Engineer: What is the target, and where does the binder sit on it?

Analyst: It is a (2Fe-2S)-binding protein from the Terrabacteria group, possibly just one domain of it. The binder, an antibody Fv, covers a site made mostly of loops, with a little helix alongside.

Engineer: The target sequence is: MATIIAEGKTFEAADGTRLVNAIEDAGIDILHRCGGNARCTTCRVTFNSGEPTSFHPREKAKLESSDNVGNFRLSCHILCEGTMDVNVRQTMAGTGLDDPGSRPSDEIPADD

The starting heavy and light chains are: VH: QVQLVQSGAEVKKPGSSVKVSCKASGYTITKSSIHWVRQAPGQGLEWIGYIYPKYDRLEYNQKFKDKATITADESTNTAYMELSSLRSEDTAVYYCARINHPPAYWGQGTLVTVSS VL: DIQMTQSPSTLSASVGDRVTITCSASSSDIILHWYQQKPGKAPKLLIYTASMLESGVPARFSGSGSGTEFTLTISSLQPDDFATYYCHQQGEGSSTFGQGTKVEVK

Predicted starting complex, target first:
């Protein structure tokens, strides 16, 4: 079990759960407009603690192409583990977008 | 069918106020955000602000913070925007929208003309 | 305040042309959308979230870009496409339209 802290809430998720899905299932209005495919960056988070040192290749490529390495992480390509304390950078409430996008699949899609 | 229907055109004198309505049908407005956008004659689009009742959120473009007041009334499924201290440069078409939602929904627009 | 610079301001084109419109933002912390507007009509959403095609929008429209640079492309201009196009950014507590690009018949 991983412990997640986000938006003033503390909740648990099974190890290996996609971070974006754990956050949404806790009732937080995180965006994932592309459906969790690392194409839109709307699932962006920053870490107060517990940031993984590695990157999924698809996340890394998107962050590099947009010059965002070090600026934020893509929660759709991060798996829950240990204790993760995160800030959700884009929310439905804060942006005024009222459709979060299609729910990301339970597992990170296989790389092509 | 989702629709946003706005109140009719208004002609106002400088210094007065106007309240534009935006009635939603086909969904409950408290579950979505309603944005207001204006377009002066021959000009581009300007975002005014939004209300998002589900999250108790109200945001304004800084330019309009002292000009516009956005509200929503769940009992009538209607959003409102009131413009105060009208000046001739406030002459514009004012739109309400469920913006950038796929699909997006826009009201038909309300022309507000401010003239002496 | 996030600045949006749209280029060109006016574009003359013929039916069948490939049309490219660009939009630059002063910050990468945005979500970008594209609109079409014809005189006397409300704006019509074409592309949301940089590259996602709105329902009912022809496939000749496409969006690309990320970070601060975004492009709307019309692969083969049709008579119905002569209009003004706007980019629109959305961020936390922030929203800005570009100044618009008028696509006119050559």
């Amino acid at each position: 079990m991983a412990t997640i802290i986000a938006e003033g809430k503390t909740f648990e998720a099974a190890d290996g759960t996609r971070l974006v899905n754990a956050i949404e299932d806790a009732g937080i209005d995180i965006l994932h407009r592309c459906g969790g495919n690392a194409r839109c960056t709307t699932c962006r988070v920053t870490f107060n603690s517990g940031e993984p040192t590695s990157f999924h290749p698809r996340e890394k490529a998107k962050l590099e192409s947009s010059d965002n390495v070090g600026n934020f992480r893509l929660s759709c390509h991060i798996l829950c583990e240990g204790t993760m304390d995160v800030n959700v950078r884009q929310t439905m409430a804060g942006t005024g977008l009222d459709d979060p996008g299609s729910r990301p699949s339970d597992e990170i899609p296989a790389d092509d | 069918q989702v629709q946003l229907v706005q109140s009719g055109a208004e002609v106002k004198k400088p210094g007065s106020s106007v309240k534009v309505s935006c009635k939603a049908s086909g969904y409950t407005i408290t579950k979505s955000s309603i944005h207001w956008v204006r377009q002066a004659p021959g000009q581009g689009l300007e975002w005014i602000g939004y209300i998002y009742p589900k999250y108790d959120r109200l945001e304004y473009n800084q330019k309009f913070k002292d000009k516009a007041t956005i509200t929503a009334d769940e009992s009538t499924n209607t959003a409102y925007m009131e413009l105060s201290s009208l000046r001739s440069e406030d002459t514009a078409v004012y739109y309400c929208a469920r913006i950038n939602h796929p699909p997006a929904y826009w009201g038909q627009g309300t022309l507000v003309t401010v003239s002496s | 305040d996030i600045q949006m610079t749209q280029s060109p301001s006016t574009l003359s084109a013929s039916v069948g042309d490939r049309v490219t419109i660009t939009c630059s933002a002063s910050s990468s912390d945005i979500i970008l959308h594209w609109y079409q507007q014809k005189p006397g009509k409300a704006p019509k959403l074409l592309i949301y979230t940089a590259s996602m095609l709105e329902s009912g929008v022809p496939a000749r429209f496409s969006g690309s870009g990320s970070g601060t640079e975004f492009t709307l492309t019309i692969s083969s201009l049709q008579p119905d496409d002569f209009a003004t196009y706007y980019c629109h950014q959305q961020g936390e507590g922030s929203s800005t339209f570009g100044q618009g690009t008028k696509v006119e018949v050559k």

How should I read the results?

Analyst: Every structure and binding change here is a computational prediction, not an observation. Numbering runs sequentially along each chain, not by an antibody scheme. Each step modifies the incumbent, the best design so far, and is compared with it.

Engineer: Does arginine in place of heavy His101 strengthen binding?

Analyst: No, predicted binding gets far weaker. The histidine, in CDR-H3, rests against target Asp98, while the variant has no reliable bound structure. Arginine would seem to suit an acidic neighbour, so the contacts leave this unexplained. The starting design stays.

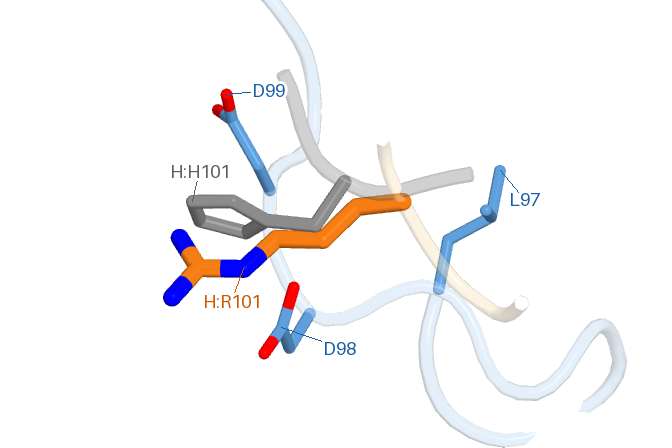
Arginine (orange) in place of heavy His101 (gray), with target Leu97, Asp98 and Asp99 in blue. The close-ups each come from a single predicted structure, whose polar contacts are dashed; the text counts only contacts that most of the models share.

Engineer: If the binder carried phenylalanine in place of heavy Tyr52, would binding get stronger?

Analyst: Yes, it is predicted to. This CDR-H2 tyrosine lies against target Met92, Ala93 and Asp98 without a hydrogen bond. Phenylalanine keeps those contacts and adds target Gly96, although heavy His101 eases away from target Asp98. The spot probably suits a plain ring better than one with an unpartnered hydroxyl. This becomes the incumbent.

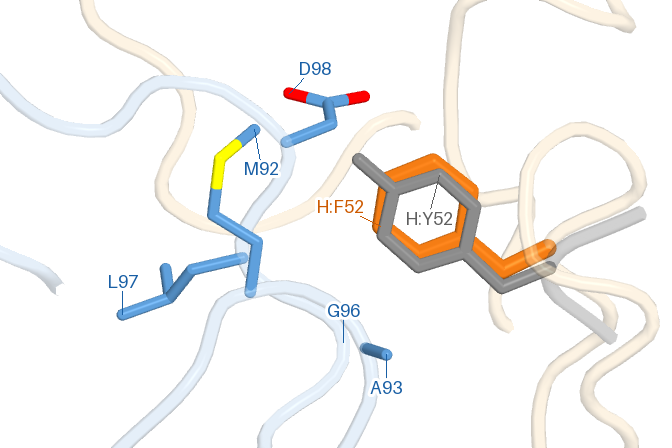
Phenylalanine in place of heavy Tyr52, with target Met92, Ala93, Gly96 and Asp98.

Engineer: Does valine in place of heavy Arg98 leave affinity intact?

Analyst: No, predicted affinity drops. The arginine, in CDR-H3, forms a salt bridge with target Asp98, which the short, neutral valine only grazes. Heavy Ser32 also loses its contact with that aspartate. Heavy Tyr27 gains a hydrogen bond to it, but apparently cannot make up for the lost charge pair. Arginine stays.

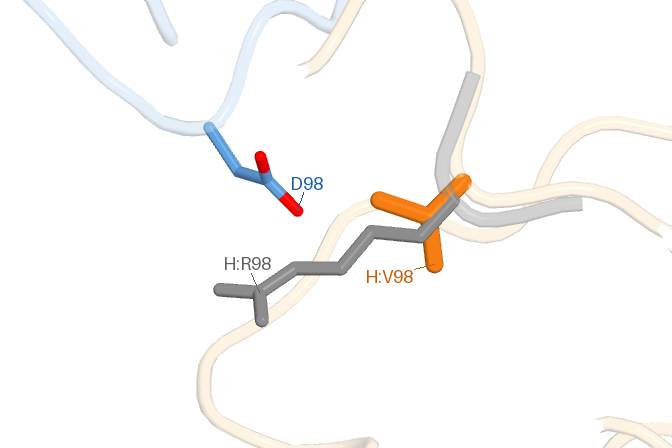
Valine in place of heavy Arg98, with target Asp98.

Engineer: Take asparagine in place of heavy Ser33, valine in place of heavy Ile99, tyrosine in place of heavy His101 and leucine in place of light Glu92. Would they be worth keeping?

Analyst: No, modelled binding declines sharply, and no dependable complex emerges. Heavy Ser33 normally hydrogen-bonds to target Gly96 and Asp98, and light Glu92 to target Thr91, whereas heavy Ile99 and His101 only brush the target. Asparagine may crowd the serine's spot, and leucine has no side-chain hydrogen bonds to offer, but no single swap can be blamed. All are dropped.

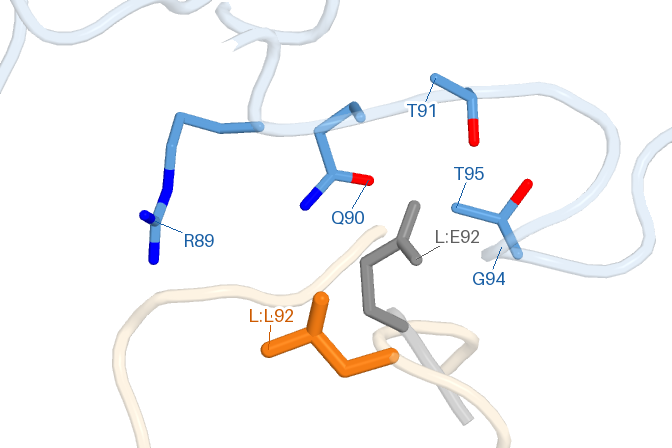
Leucine in place of light Glu92, with target Arg89, Gln90, Thr91, Gly94 and Thr95.

Engineer: Does valine in place of light Ile31 strengthen binding?

Analyst: No, binding is predicted to weaken. In the incumbent, this CDR-L1 isoleucine sits against target Thr42 and Gln90. Valine keeps Thr42 but trades Gln90 for Leu97. Being a carbon smaller, it may fill the space less well, so isoleucine remains.

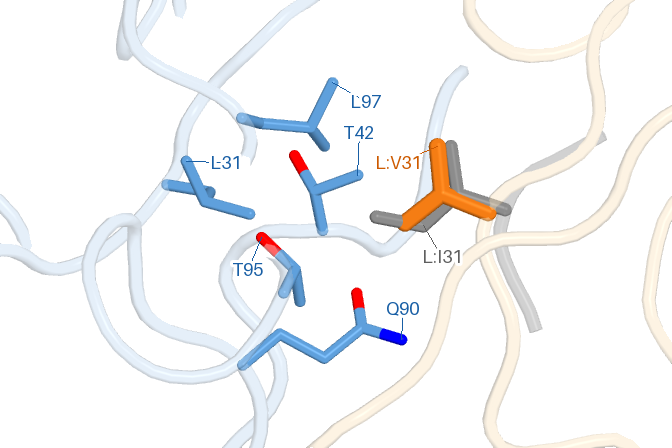
Valine in place of light Ile31, with target Thr42, Gln90 and Leu97.

Engineer: With heavy Phe52 now present, would arginine in place of heavy His101 make binding stronger?

Analyst: No, computed binding stays about the same. The histidine only skims target Asp98 and Asp99, while arginine forms salt bridges with both, and heavy Ser32 shifts from touching Asp98 to hydrogen-bonding with it. However, heavy Arg98 loses its bridge to that aspartate, and heavy Pro102 leaves target Asp99. Gains and losses seem to cancel, and the incumbent stands.

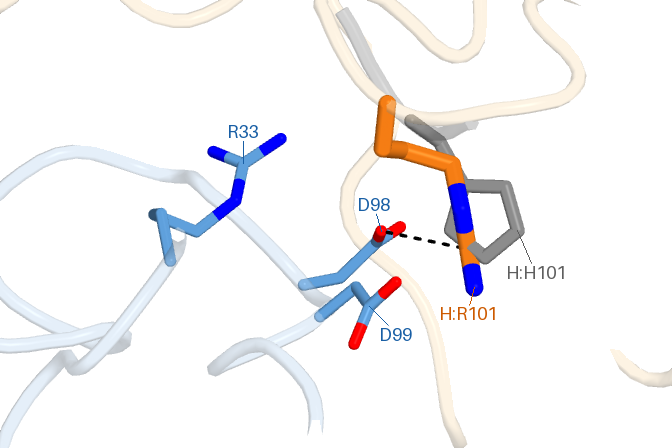
Arginine in place of heavy His101, with target Arg33, Asp98 and Asp99.

Engineer: Does glycine in place of light Ser51 leave affinity intact?

Analyst: Yes, predicted affinity is essentially unchanged. Neither residue makes lasting contact with the target from this CDR-L2 position, so there seems little to lose or gain. Serine stays.

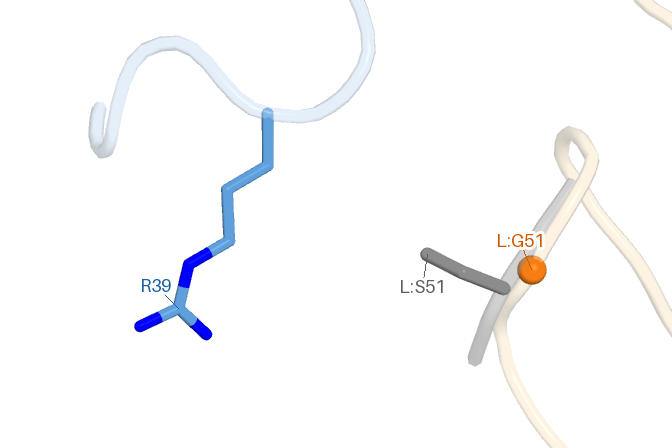
Glycine in place of light Ser51, with target Arg39.

Engineer: Would histidine in place of heavy Tyr55 be worth keeping?

Analyst: No, modelled binding declines with it. Both rings lie against target Asp29 and Ala93 from CDR-H2, so the contacts do not explain the loss. Perhaps the smaller, more polar ring covers that surface less well. Tyrosine is retained.

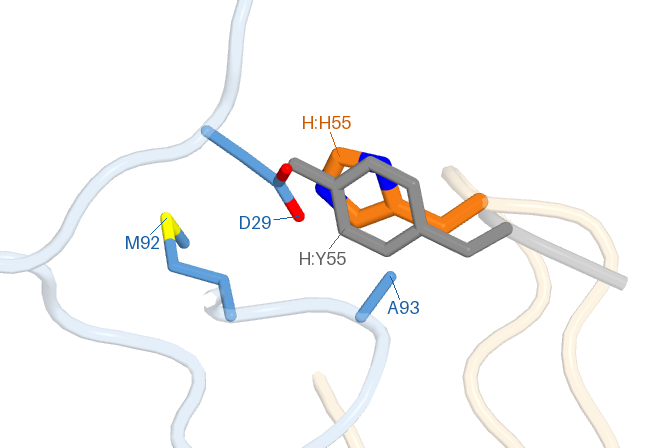
Histidine in place of heavy Tyr55, with target Asp29, Met92 and Ala93.

Engineer: Consider a heavy-chain set: leucine in place of both Tyr50 and Phe52, valine in place of Tyr55 and asparagine in place of Pro102. Does it strengthen binding?

Analyst: No, predicted binding gets much weaker, with no credible docking. The CDR-H2 rings normally cover the target's Met92 to Gly96 stretch, with heavy Tyr50 hydrogen-bonding to its backbone, and heavy Pro102 touches target Asp99. Removing that aromatic surface is a plausible cause, though the swaps cannot be separated. None is kept.

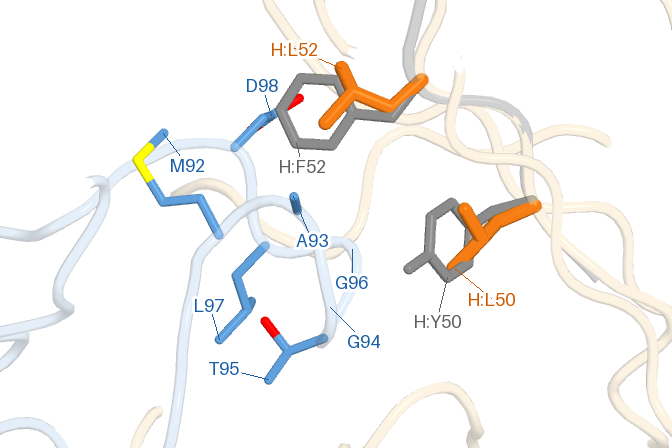
Leucine in place of heavy Tyr50 and Phe52, laid onto the earlier design's pose, with target Met92 through Asp98.

Engineer: If the binder carried only serine in place of heavy Tyr50, would binding get stronger?

Analyst: No, it is predicted to weaken severely, again without a trustworthy complex. The tyrosine hydrogen-bonds to the backbone of target Ala93, Gly94 and Gly96 and presses against Thr95 and Gly96. Serine has a hydroxyl too, but probably lacks the reach and flat surface to do either job. Tyrosine stays.

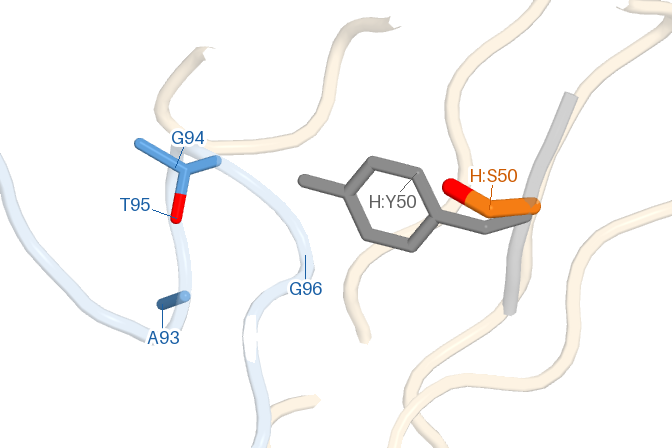
Serine in place of heavy Tyr50, laid onto the earlier design's pose, with target Ala93 through Gly96.

Engineer: Does aspartate in place of light Ser51 leave affinity intact?

Analyst: It does more, as predicted affinity increases. Where serine has no stable partner, aspartate forms a salt bridge with target Arg39. Since glycine made no difference here, the benefit likely comes from adding the charge rather than removing serine. This is the new incumbent.

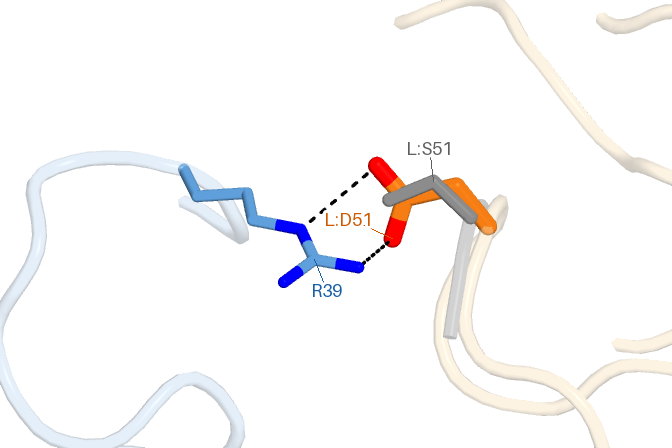
Aspartate in place of light Ser51, with target Arg39.

Engineer: Would it be worth adopting arginine in place of heavy Lys31, aspartate in place of heavy Ser33, glycine in place of light Asp51 and isoleucine in place of light Gly91?

Analyst: No, computed binding declines steeply, and the binder finds no convincing placement. Glycine gives up the bridge to target Arg39, and aspartate at heavy position 33 would put a negative charge beside target Asp98. Heavy Lys31 and light Gly91 make only glancing contact beforehand, though isoleucine might crowd target Gly94 and Thr95. Individual blame is uncertain, and the set is dropped.

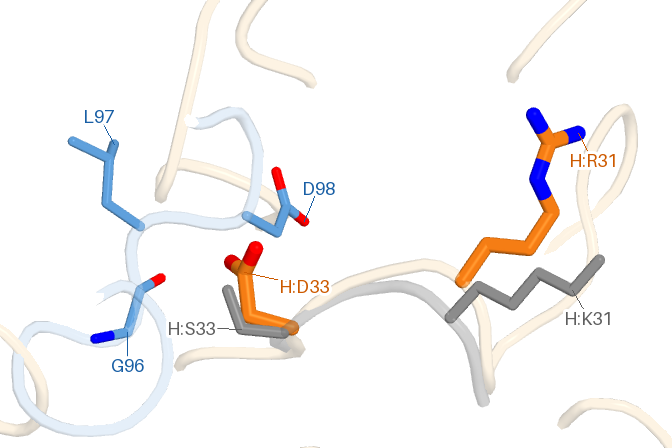
Aspartate in place of heavy Ser33 and arginine in place of heavy Lys31, laid onto the earlier design's pose, with target Gly96, Leu97 and Asp98.

Engineer: With light Asp51 present, does arginine in place of heavy His101 strengthen binding?

Analyst: No, predicted binding holds about level. Histidine touches target Asp98, while arginine bridges to both Asp98 and Asp99, and heavy Ser32 gains a hydrogen bond to the former. Again heavy Arg98 loses its bridge and heavy Pro102 its contact, and light Thr49 also loses a hydrogen bond to target Arg33. The arginines may compete for one aspartate. Histidine stays.

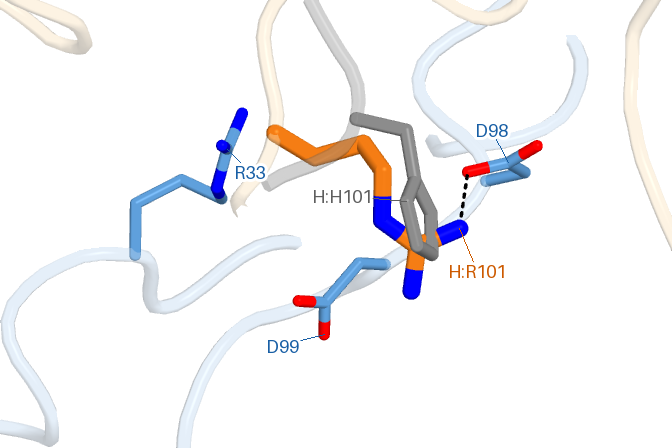
Arginine in place of heavy His101, with target Arg33, Asp98 and Asp99.

Engineer: If the binder carried tryptophan in place of light Tyr48, would binding get stronger?

Analyst: No, it is expected to stay about the same. This framework tyrosine just brushes target Arg33, and the larger ring settles against it, but the added contact brings no clear benefit. The incumbent stands.

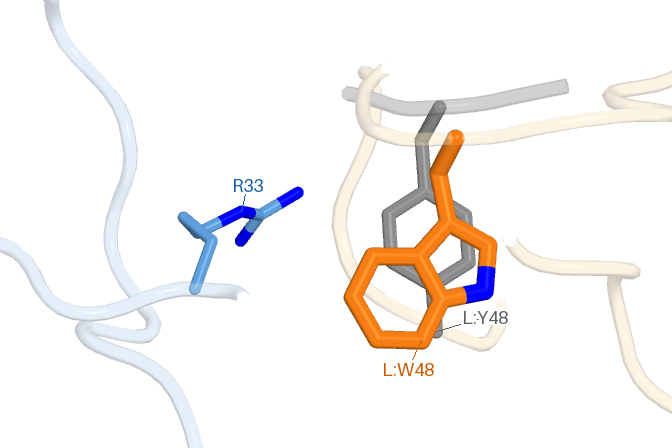
Tryptophan in place of light Tyr48, with target Arg33.

Engineer: Take lysine in place of heavy Arg57, arginine in place of heavy His101, methionine in place of light Ile31 and aspartate in place of light Ala50. Is affinity intact?

Analyst: Predicted affinity actually increases. Heavy Lys57 touches target Ala93, as the arginine did. Heavy Arg101 turns histidine's contact with target Asp98 into a salt bridge and meets Asp99, and this time heavy Arg98 keeps its bridge, though it packs less closely. Light Met31 retains target Thr42 and Leu97, gives up Gln90 and reaches Leu31 and Thr95. Light position 50 has no lasting contact either way.

Elsewhere, light Glu92 gains target Thr95, while heavy Pro102 loses target Asp99 and light Gln90 loses target Leu97. The flexible methionine may fill its space better, but the credit belongs to the set, and all of it is kept.

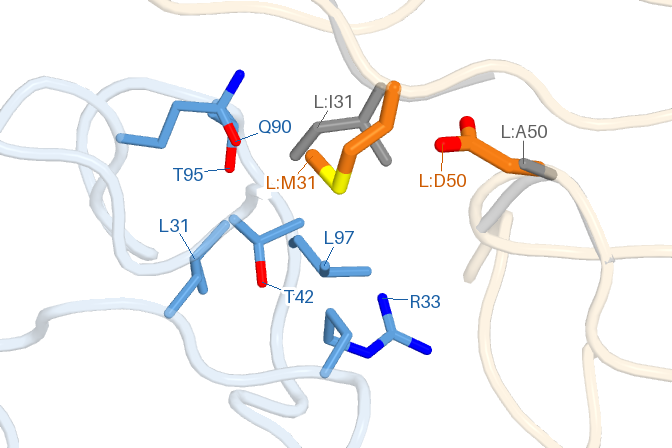
Methionine in place of light Ile31 and aspartate in place of light Ala50, with target Leu31, Arg33, Thr42, Gln90, Thr95 and Leu97.

Engineer: Which design is best overall?

Analyst: That last one, predicted to bind far better than the start, with a confidently modelled interface. It carries heavy Phe52, Lys57 and Arg101, and light Met31, Asp50 and Asp51.

Its sequences are: VH: QVQLVQSGAEVKKPGSSVKVSCKASGYTITKSSIHWVRQAPGQGLEWIGYIFPKYDKLEYNQKFKDKATITADESTNTAYMELSSLRSEDTAVYYCARINRPPAYWGQGTLVTVSS VL: DIQMTQSPSTLSASVGDRVTITCSASSSDIMLHWYQQKPGKAPKLLIYTDDMLESGVPARFSGSGSGTEFTLTISSLQPDDFATYYCHQQGEGSSTFGQGTKVEVK

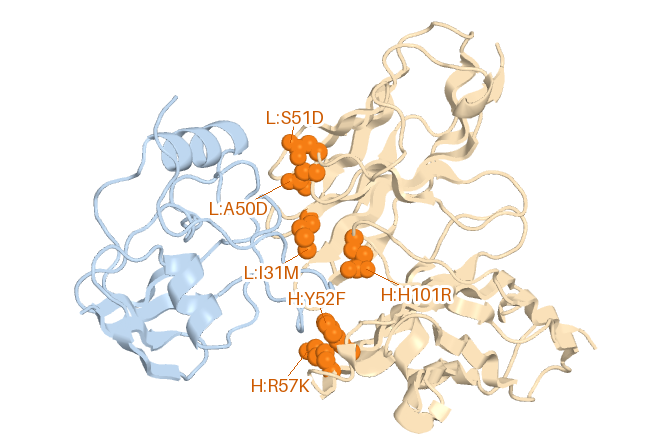
The whole final complex, with the target pale blue, the binder pale orange and side chains that differ from the start as orange spheres.

Engineer: So what does this target want from a binder?

Analyst: The predictions favor aromatic cover for the target's Met92 to Gly96 loop: tyrosine at heavy 50 and 55, and phenylalanine at heavy 52. Heavy Ser33, heavy His35 and light Glu92 supply hydrogen bonds along that loop and next to it, although none was varied alone.

They also favor matching charges, with heavy Arg98 facing target Asp98 and light Asp51 facing target Arg39. Light 31 seems to need a nonpolar side chain larger than valine. Arginine at heavy 101 depends on context and never improves predicted binding alone.

The modelled outcomes argue against shrinking the CDR-H2 rings or removing the charge at heavy 98, and against counting on a new salt bridge that displaces an existing one.